Biochemist: The target is tetracycline repressor protein class D from Nitrincola nitratireducens.

Target sequence: MMSNQKQHYHHGDLYKSLLDAATKLLREGGVEALSMRKLADRVGVSRMAPYHHFKDKNDLLCAIAEQGFRLQEGCLSECEVLPTAAALKTYVLTYIRFSQEHAETYDLMFGRDIWKTGVPTESLKQVSKVTFKRWLDWIERLQRERVLSADDSA

Starting binder: MSARRLSVRVWREGDEWVAQRRGGRPLRRRDAETAELAAYLDVLEARGRNPSGAYSEEANRHPAVMAYALASYLELRERQR

Modelled complex:
Amino acid sequence: MMSNQKQHYHHGDLYKSLLDAATKLLREGGVEALSMRKLADRVGVSRMAPYHHFKDKNDLLCAIAEQGFRLQEGCLSECEVLPTAAALKTYVLTYIRFSQEHAETYDLMFGRDIWKTGVPTESLKQVSKVTFKRWLDWIERLQRERVLSADDSA
Amino acid sequence: MSARRLSVRVWREGDEWVAQRRGGRPLRRRDAETAELAAYLDVLEARGRNPSGAYSEEANRHPAVMAYALASYLELRERQR
């Protein structure tokens, strides 16, 4: 098989390559299809190489969820500079599209595999808290700007 | 309008627009945008009210706050019309 040899080869960012491959594996066959060995094989690295970045499958799942929260932060950063109805609509639609188009990642971010039956990493807990706080801060700005009601909704 | 991607249907009936999520009741508004957003609110509320356990409570707050913001926006927009 000569396909994919040397195509899109990039030095020095194994972490990103592992996350990209893991996300694809998760999309293809769900959580049960994902393993550290399959990840190494997909990326074309030694079986020990993924363990330089992830202690186990739980850490890997948490990293995928972290990537999801960081994508949401990016969308929020673009919208939150404007406390307007148009910016709010854009963010809400982006959030909904993400939840449907990347359901496997969304389900890790908010579902049982990490938060009930797994162990959330400290990094994941931090990014989820920071993302939530920024969202609440923006809601307060939208209320102050009269885009959202502040009175009896609490 | 792939049901797999969005799960919300939007169509026109006379001078109103109707939007509906899978498993929900039809929602009617005077313009397509407002109808679609109301149906997305219904999606968010359905997902946010499906608890996954005590340890996931903080993570589940993100969808609930999103639903609150959208509901508040729709309320204000309807008062201004």
């Amino acid at each position: 098989m000569m396909s994919n040899q040397k195509q899109h080869y990039h030095h020095g960012d194994l972490y990103k390559s592992l996350l990209d491959a893991a996300t694809k594996l998760l999309r293809e066959g769900g959580v049960e299809a994902l393993s550290m060995r399959k990840l190494a094989d997909r990326v074309g690295v030694s079986r020990m190489a993924p363990y330089h970045h992830f202690k186990d499958k739980n850490d890997l799942l948490c990293a995928i969820a972290e990537q999801g929260f960081r994508l949401q932060e990016g969308c929020l950063s673009e919208c939150e500079v404007l406390p307007t109805a148009a910016a709010l609509k854009t963010y809400v639609l982006t959030y909904i599209r993400f939840s449907q188009e990347h359901a496997e990642t969304y389900d890790l971010m908010f579902g049982r595999d990490i938060w009930k039956t797994g162990v959330p990493t400290e990094s994941l807990k931090q990014v989820s808290k920071v993302t939530f706080k920024r969202w609440l801060d923006w809601i307060e700005r939208l209320q102050r700007e009269r885009v959202l009601s502040a009175d009896d909704s609490a | 309008m792939s049901a797999r991607r969005l799960s919300v249907r939007v169509w026109r009936e006379g001078d109103e627009w109707v939007a509906q999520r899978r498993g929900g009741r039809p929602l009617r508004r005077r313009d397509a945008e407002t109808a679609e957003l109301a149906a997305y609110l219904d999606v968010l509320e359905a997902r946010g009210r499906n608890p996954s356990g005590a340890y996931s409570e903080e993570a589940n707050r993100h969808p609930a706050v999103m639903a609150y913001a959208l509901a508040s926006y729709l309320e204000l927009r309807e008062r201004q019309r």

Structural biologist: All structures and effects on binding here come from a prediction model, and none from a laboratory test.

Biochemist: What does Y73R do in the binder's second helix?

Structural biologist: It is computed to be unfavorable. Tyr73 rests against the target's Ala85 and Leu88, and with arginine the binder has no reliable placement. That nonpolar patch probably suits a ring better than a charge.

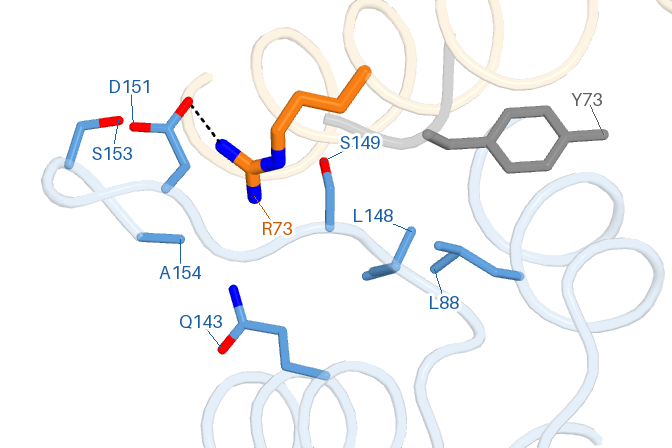
Y73R near target Leu88 and Gln143, with the old side chain gray, the new one orange and target residues blue. Only one of the repeated predictions is pictured each time, with dashes for its possible hydrogen bonds; the discussion ignores those that don't recur across predictions.

Biochemist: And A59V+Y73T?

Structural biologist: The pair is predicted to be harmful. Ala59 ordinarily meets target Trp115, but this variant cannot be docked with confidence. Threonine is much shorter than tyrosine, and both new residues are beta-branched, which helices tend to disfavor. Either could be responsible.

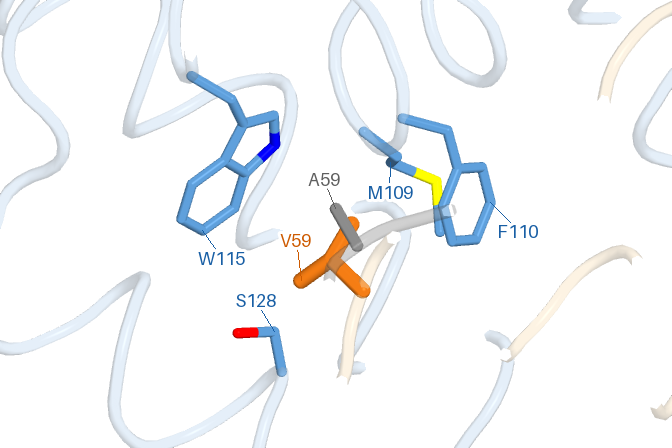
A59V beside target Phe110 and Trp115.

Biochemist: How does L44M+L70R, with a mutation in each helix, compare?

Structural biologist: It is inferior by the score, and its position is uncertain. In the baseline, Leu44 touches target Tyr95 and Ile96, and Leu70 touches target Val92. Arginine may be costly on that greasy surface, though the methionine could contribute.

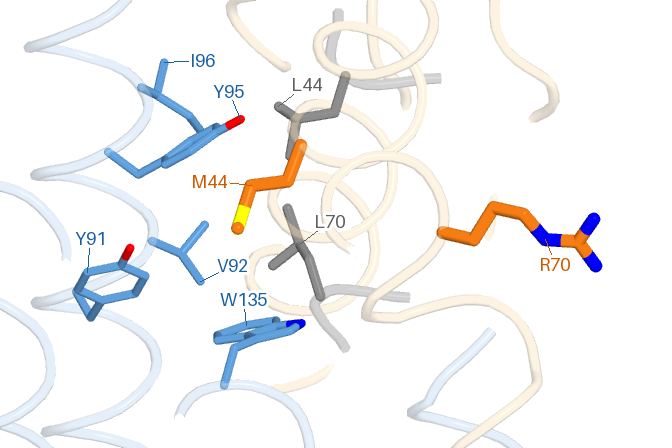
L44M+L70R with target Val92, Tyr95 and Ile96.

Biochemist: What about V65D+L76A?

Structural biologist: The modelled interaction gets weaker, and no dependable complex emerges. Val65 nestles among the target's Phe132, Trp135 and Leu136, where aspartate would plausibly be cut off from water. Shortening Leu76, which lies against target Val147 and Leu148, may also matter.

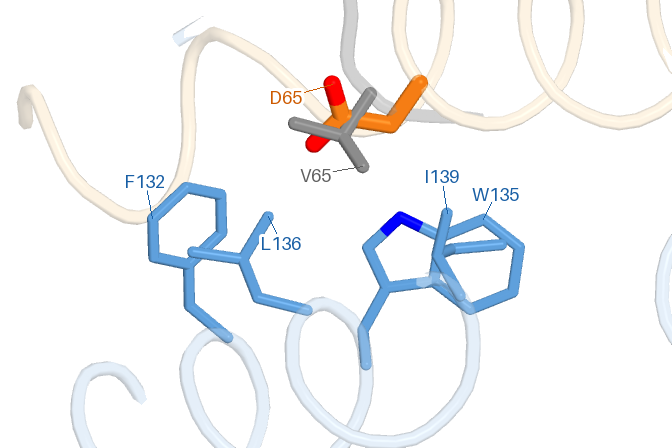
V65D among target Phe132, Trp135 and Leu136.

Biochemist: E58R reverses a charge. What follows?

Structural biologist: It is predicted to be harmless, with no gain either, so the baseline stays. Glu58 touches target Lys129, while arginine finds no consistent partner. That contact seems dispensable.

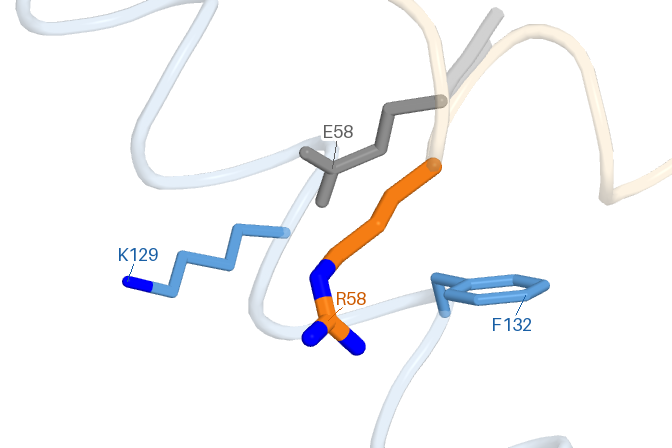
E58R near target Lys129 and Phe132.

Biochemist: What happens with P63F in the second helix?

Structural biologist: The modelled interaction gets stronger, and this becomes the baseline. Like the proline, Phe63 contacts target Phe110, but its aromatic ring may fit better. The binder also shifts: Tyr40 gains a hydrogen bond to target Gln100, and Arg47 trades its salt bridge with target Asp107 for a hydrogen bond to target Tyr106.

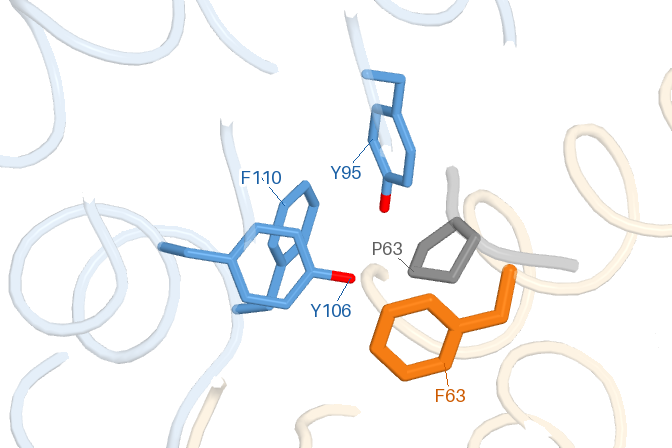
P63F with target Tyr95, Tyr106 and Phe110.

Biochemist: From there, how does L6F+F63M fare?

Structural biologist: It is computed to be unfavorable. Leu6, in a loop, lies against target Ser99 and Gln100 and bonds to the latter through its backbone, while Phe63 meets target Phe110. Neither replacement keeps a stable contact, so either could explain the decline.

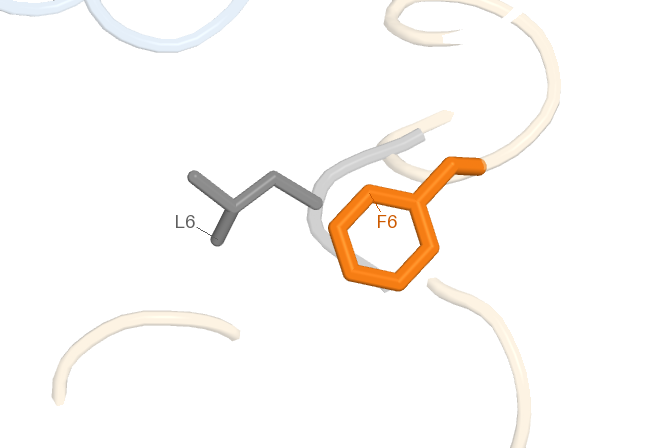
L6F, with the old binder overlaid on the new pose and no target residue near enough to draw.

Biochemist: And H62F+S72N?

Structural biologist: This variant is inferior by the score. His62 sits against target Phe110 and Phe132, and phenylalanine adds target Phe69 and Thr131. Asn72 loses serine's faint contact with target Leu148 and Asp152. The contacts don't clearly explain the result.

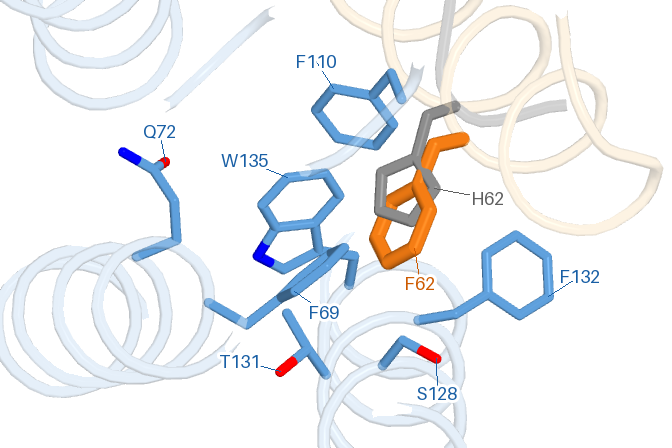
H62F among target Phe69, Phe110, Thr131 and Phe132.

Biochemist: What does L6F+L76K give?

Structural biologist: A weaker modelled interaction. Phe6 moves to target Ile96 and Arg97, giving up leucine's backbone bond to target Gln100. Where Leu76 only grazes the target, Lys76 bonds to the backbone of target Arg146 but brings positive charges together. Repulsion or the displaced loop could be the cost.

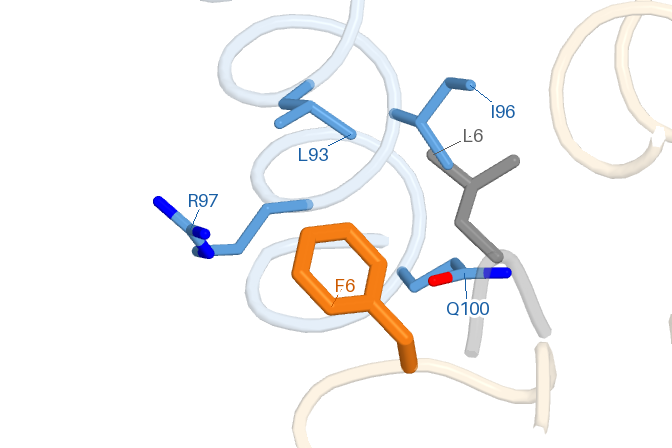
L6F near target Ile96, Arg97 and Gln100, with the old binder overlaid on the new pose.

Biochemist: How about A54E+A69V, in a loop and the second helix?

Structural biologist: The pair is computed to be highly favorable, and both carry forward. Ala69 contacts target Trp135, whereas Val69 reaches target Ile139, perhaps filling nonpolar space better. Glu54, like the alanine, barely reaches the target, though its charge may suit target Arg112 and Lys116 nearby. Binder His62 also gains a hydrogen bond to target Tyr95. The mutations' separate shares are unknown.

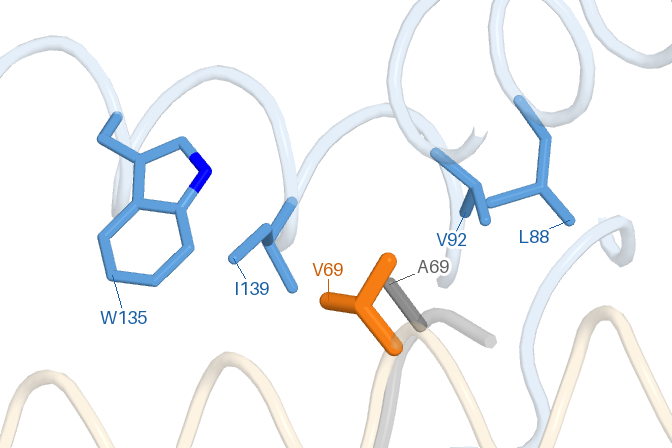
A69V with target Leu88, Val92, Trp135 and Ile139.

Biochemist: What is the effect of F63G+M66Q?

Structural biologist: The modelled interaction gets much weaker. Glycine loses Phe63's contacts with target Tyr106 and Phe110. Met66 lies among target Tyr91, Val92, Tyr95 and Trp135; glutamine lets go of Tyr91 and Val92 but hydrogen-bonds to target Tyr95 and Tyr106. Binder His62 loses its own bond to that Tyr95. The new polar contacts apparently cannot repay these losses.

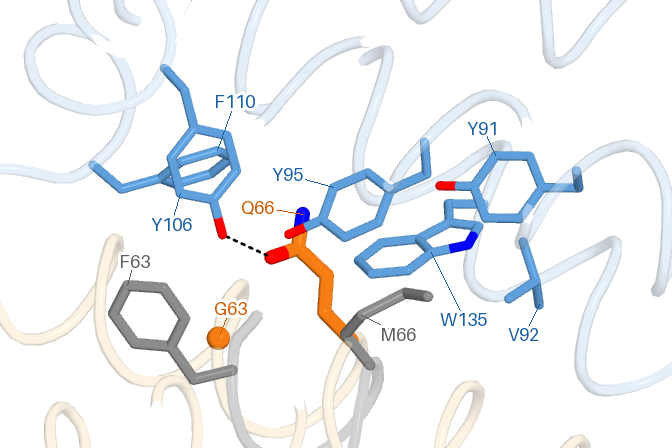
F63G+M66Q with target Tyr95, Tyr106, Phe110 and Trp135.

Biochemist: And E54I+Y73M?

Structural biologist: That is predicted to be very harmful, leaving no trustworthy binding arrangement. In the baseline, Tyr73 covers target Leu88, Lys89 and Val92, which flexible methionine may do poorly. Isoleucine also removes the negative charge near target Arg112 and Lys116, so the cause is unresolved.

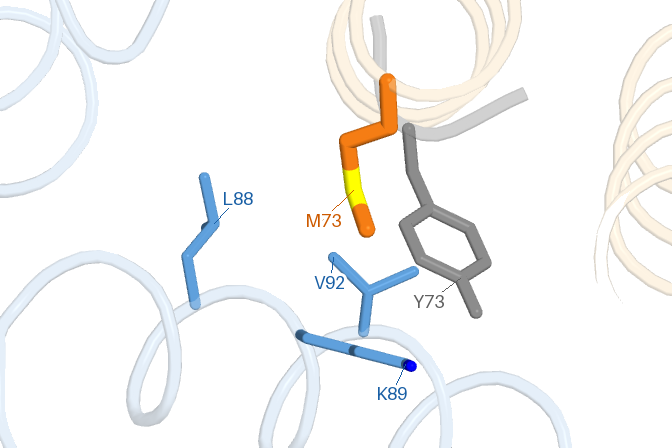
Y73M beside target Leu88, Lys89 and Val92.

Biochemist: Where does S56N+R61I land?

Structural biologist: It is far inferior by the score. Asn56 and Ile61 firm up their predecessors' light contacts with target Trp115 and Phe132, respectively. However, binder Val65 leaves target Leu136, and binder Tyr68 loses a hydrogen bond to the backbone of target Ser149. Those changes don't obviously account for so large a drop.

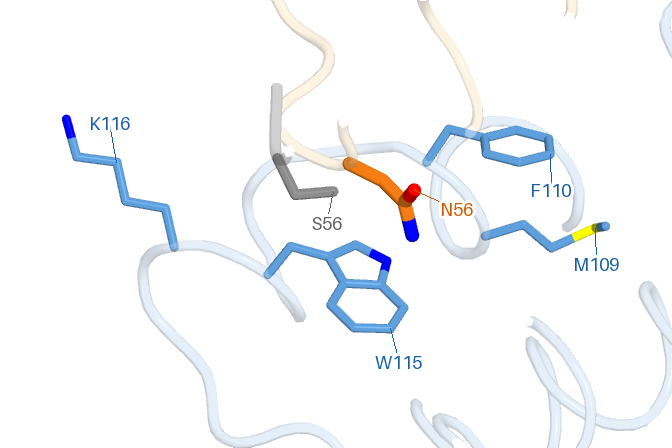
S56N near target Trp115 and Lys116.

Biochemist: What about L70A alone?

Structural biologist: It is predicted to be harmless but no improvement, and isn't kept. Leu70 only brushes target Val92 and Ile96, and alanine still brushes Val92. Bulk seems unnecessary here.

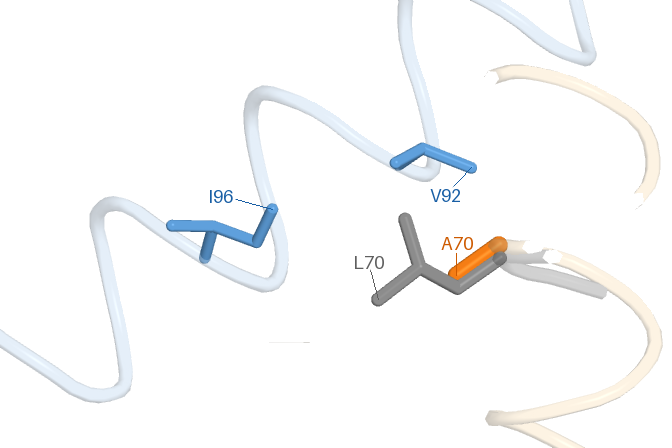
L70A beside target Val92 and Ile96.

Biochemist: How does H62D+L76A do?

Structural biologist: It is computed to be strongly unfavorable, with no credible docking. His62 bonds to target Tyr95 and rests against target Phe110 and Trp135, an aromatic setting that probably tolerates aspartate badly. Leu76 only skims target Leu88 and Val147, but its loss can't be excluded as a cause.

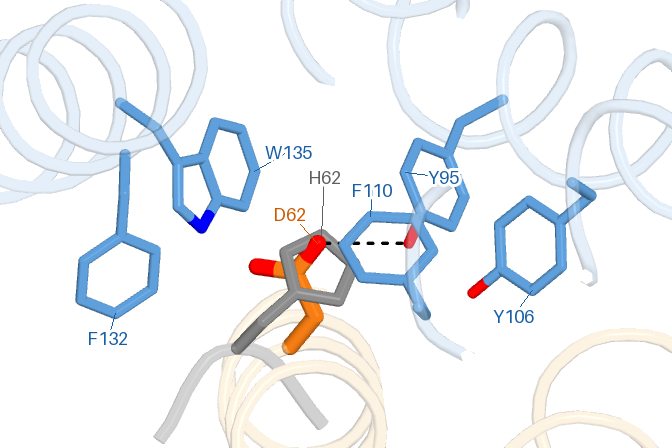
H62D among target Tyr95, Phe110 and Trp135.

Biochemist: And E58T+S72W?

Structural biologist: The pair is predicted to be helpful and becomes the baseline. Ser72 hardly reaches target Leu148, whereas tryptophan spreads across target Thr84, Leu88, Leu142, Gln143 and Arg146. Neither Glu58 nor Thr58 holds a lasting contact. The broad ring is the likelier explanation, though it isn't tested alone.

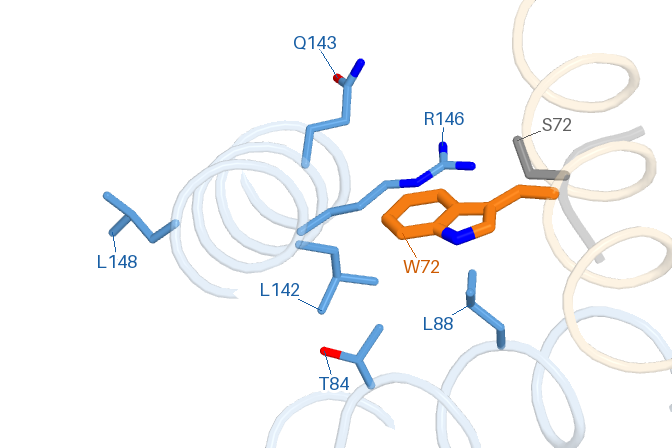
S72W with target Thr84, Leu88, Leu142, Gln143 and Arg146.

Biochemist: What does L44A+R47M do in the first helix?

Structural biologist: The modelled interaction gets weaker. Leu44 and Arg47 lightly touch target Tyr106, while Ala44 grazes target Ile96 and Met47 grazes target Gln100. The binder shifts, regaining a salt bridge from its Glu33 to target Lys89 but losing hydrogen bonds from its Tyr40 to target Gln100 and its Gly53 to target Lys116. The original side chains may help position the helix.

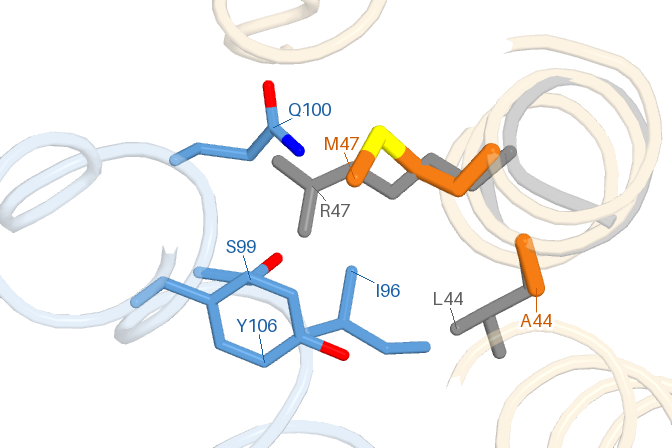
L44A+R47M near target Ile96, Gln100 and Tyr106, with the old binder overlaid on the new pose.

Biochemist: And V69E?

Structural biologist: It is far inferior by the score. Glutamate keeps valine's contact with target Ile139, touches target Leu88, hydrogen-bonds to target Gln143 and forms a salt bridge with target Arg146. Yet the binder moves, and its His62 loses target Tyr95 as a hydrogen-bond partner and Phe110 as a contact. Displacement and a partly buried charge probably outweigh the new bonds.

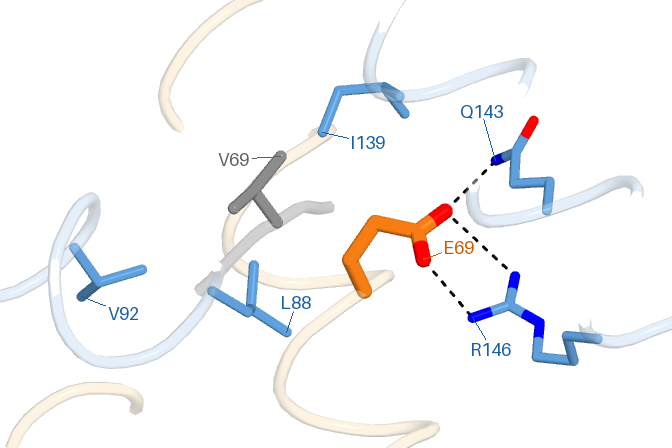
V69E with target Leu88, Ile139, Gln143 and Arg146.

Biochemist: Which design is best overall?

Structural biologist: The one carrying A54E+E58T+P63F+A69V+S72W. It is far superior to the start by the score, and its interface is predicted with confidence.

Final binder: MSARRLSVRVWREGDEWVAQRRGGRPLRRRDAETAELAAYLDVLEARGRNPSGEYSETANRHFAVMAYVLAWYLELRERQR

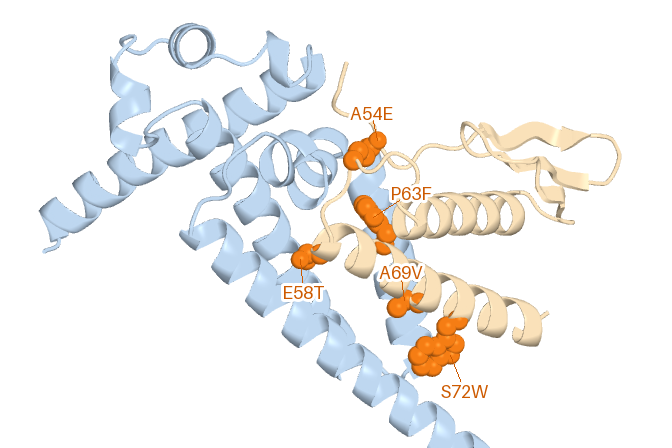
The final complex, with the target pale blue, the binder pale orange and side chains that differ from the start as orange spheres.

Biochemist: So what does this target want from a binder?

Structural biologist: The predictions favor a second helix with a largely nonpolar and aromatic face. Single mutations support phenylalanine over proline at binder position 63, against target Phe110, and valine over glutamate at 69, against target Ile139. They also support tyrosine over arginine at 73, which ends up beside target Lys89 and Val92.

Paired mutations suggest keeping Val65 and Met66 hydrophobic around target Trp135, a broad ring at 72 near target Leu88 and Leu142, and His62 bonded to target Tyr95. Leu6 and Glu54 may be worth keeping too. In the final model, binder Tyr40 bonds to target Gln100, and binder Tyr68 and Glu75 engage target Arg146, though none is tested by mutation. Binder position 58 looks tolerant, and 70 accepts alanine.

The predictions disfavor putting charges on the nonpolar face, stripping its large side chains, or gaining polar bonds at the expense of the central fit around target Tyr95, Phe110 and Trp135.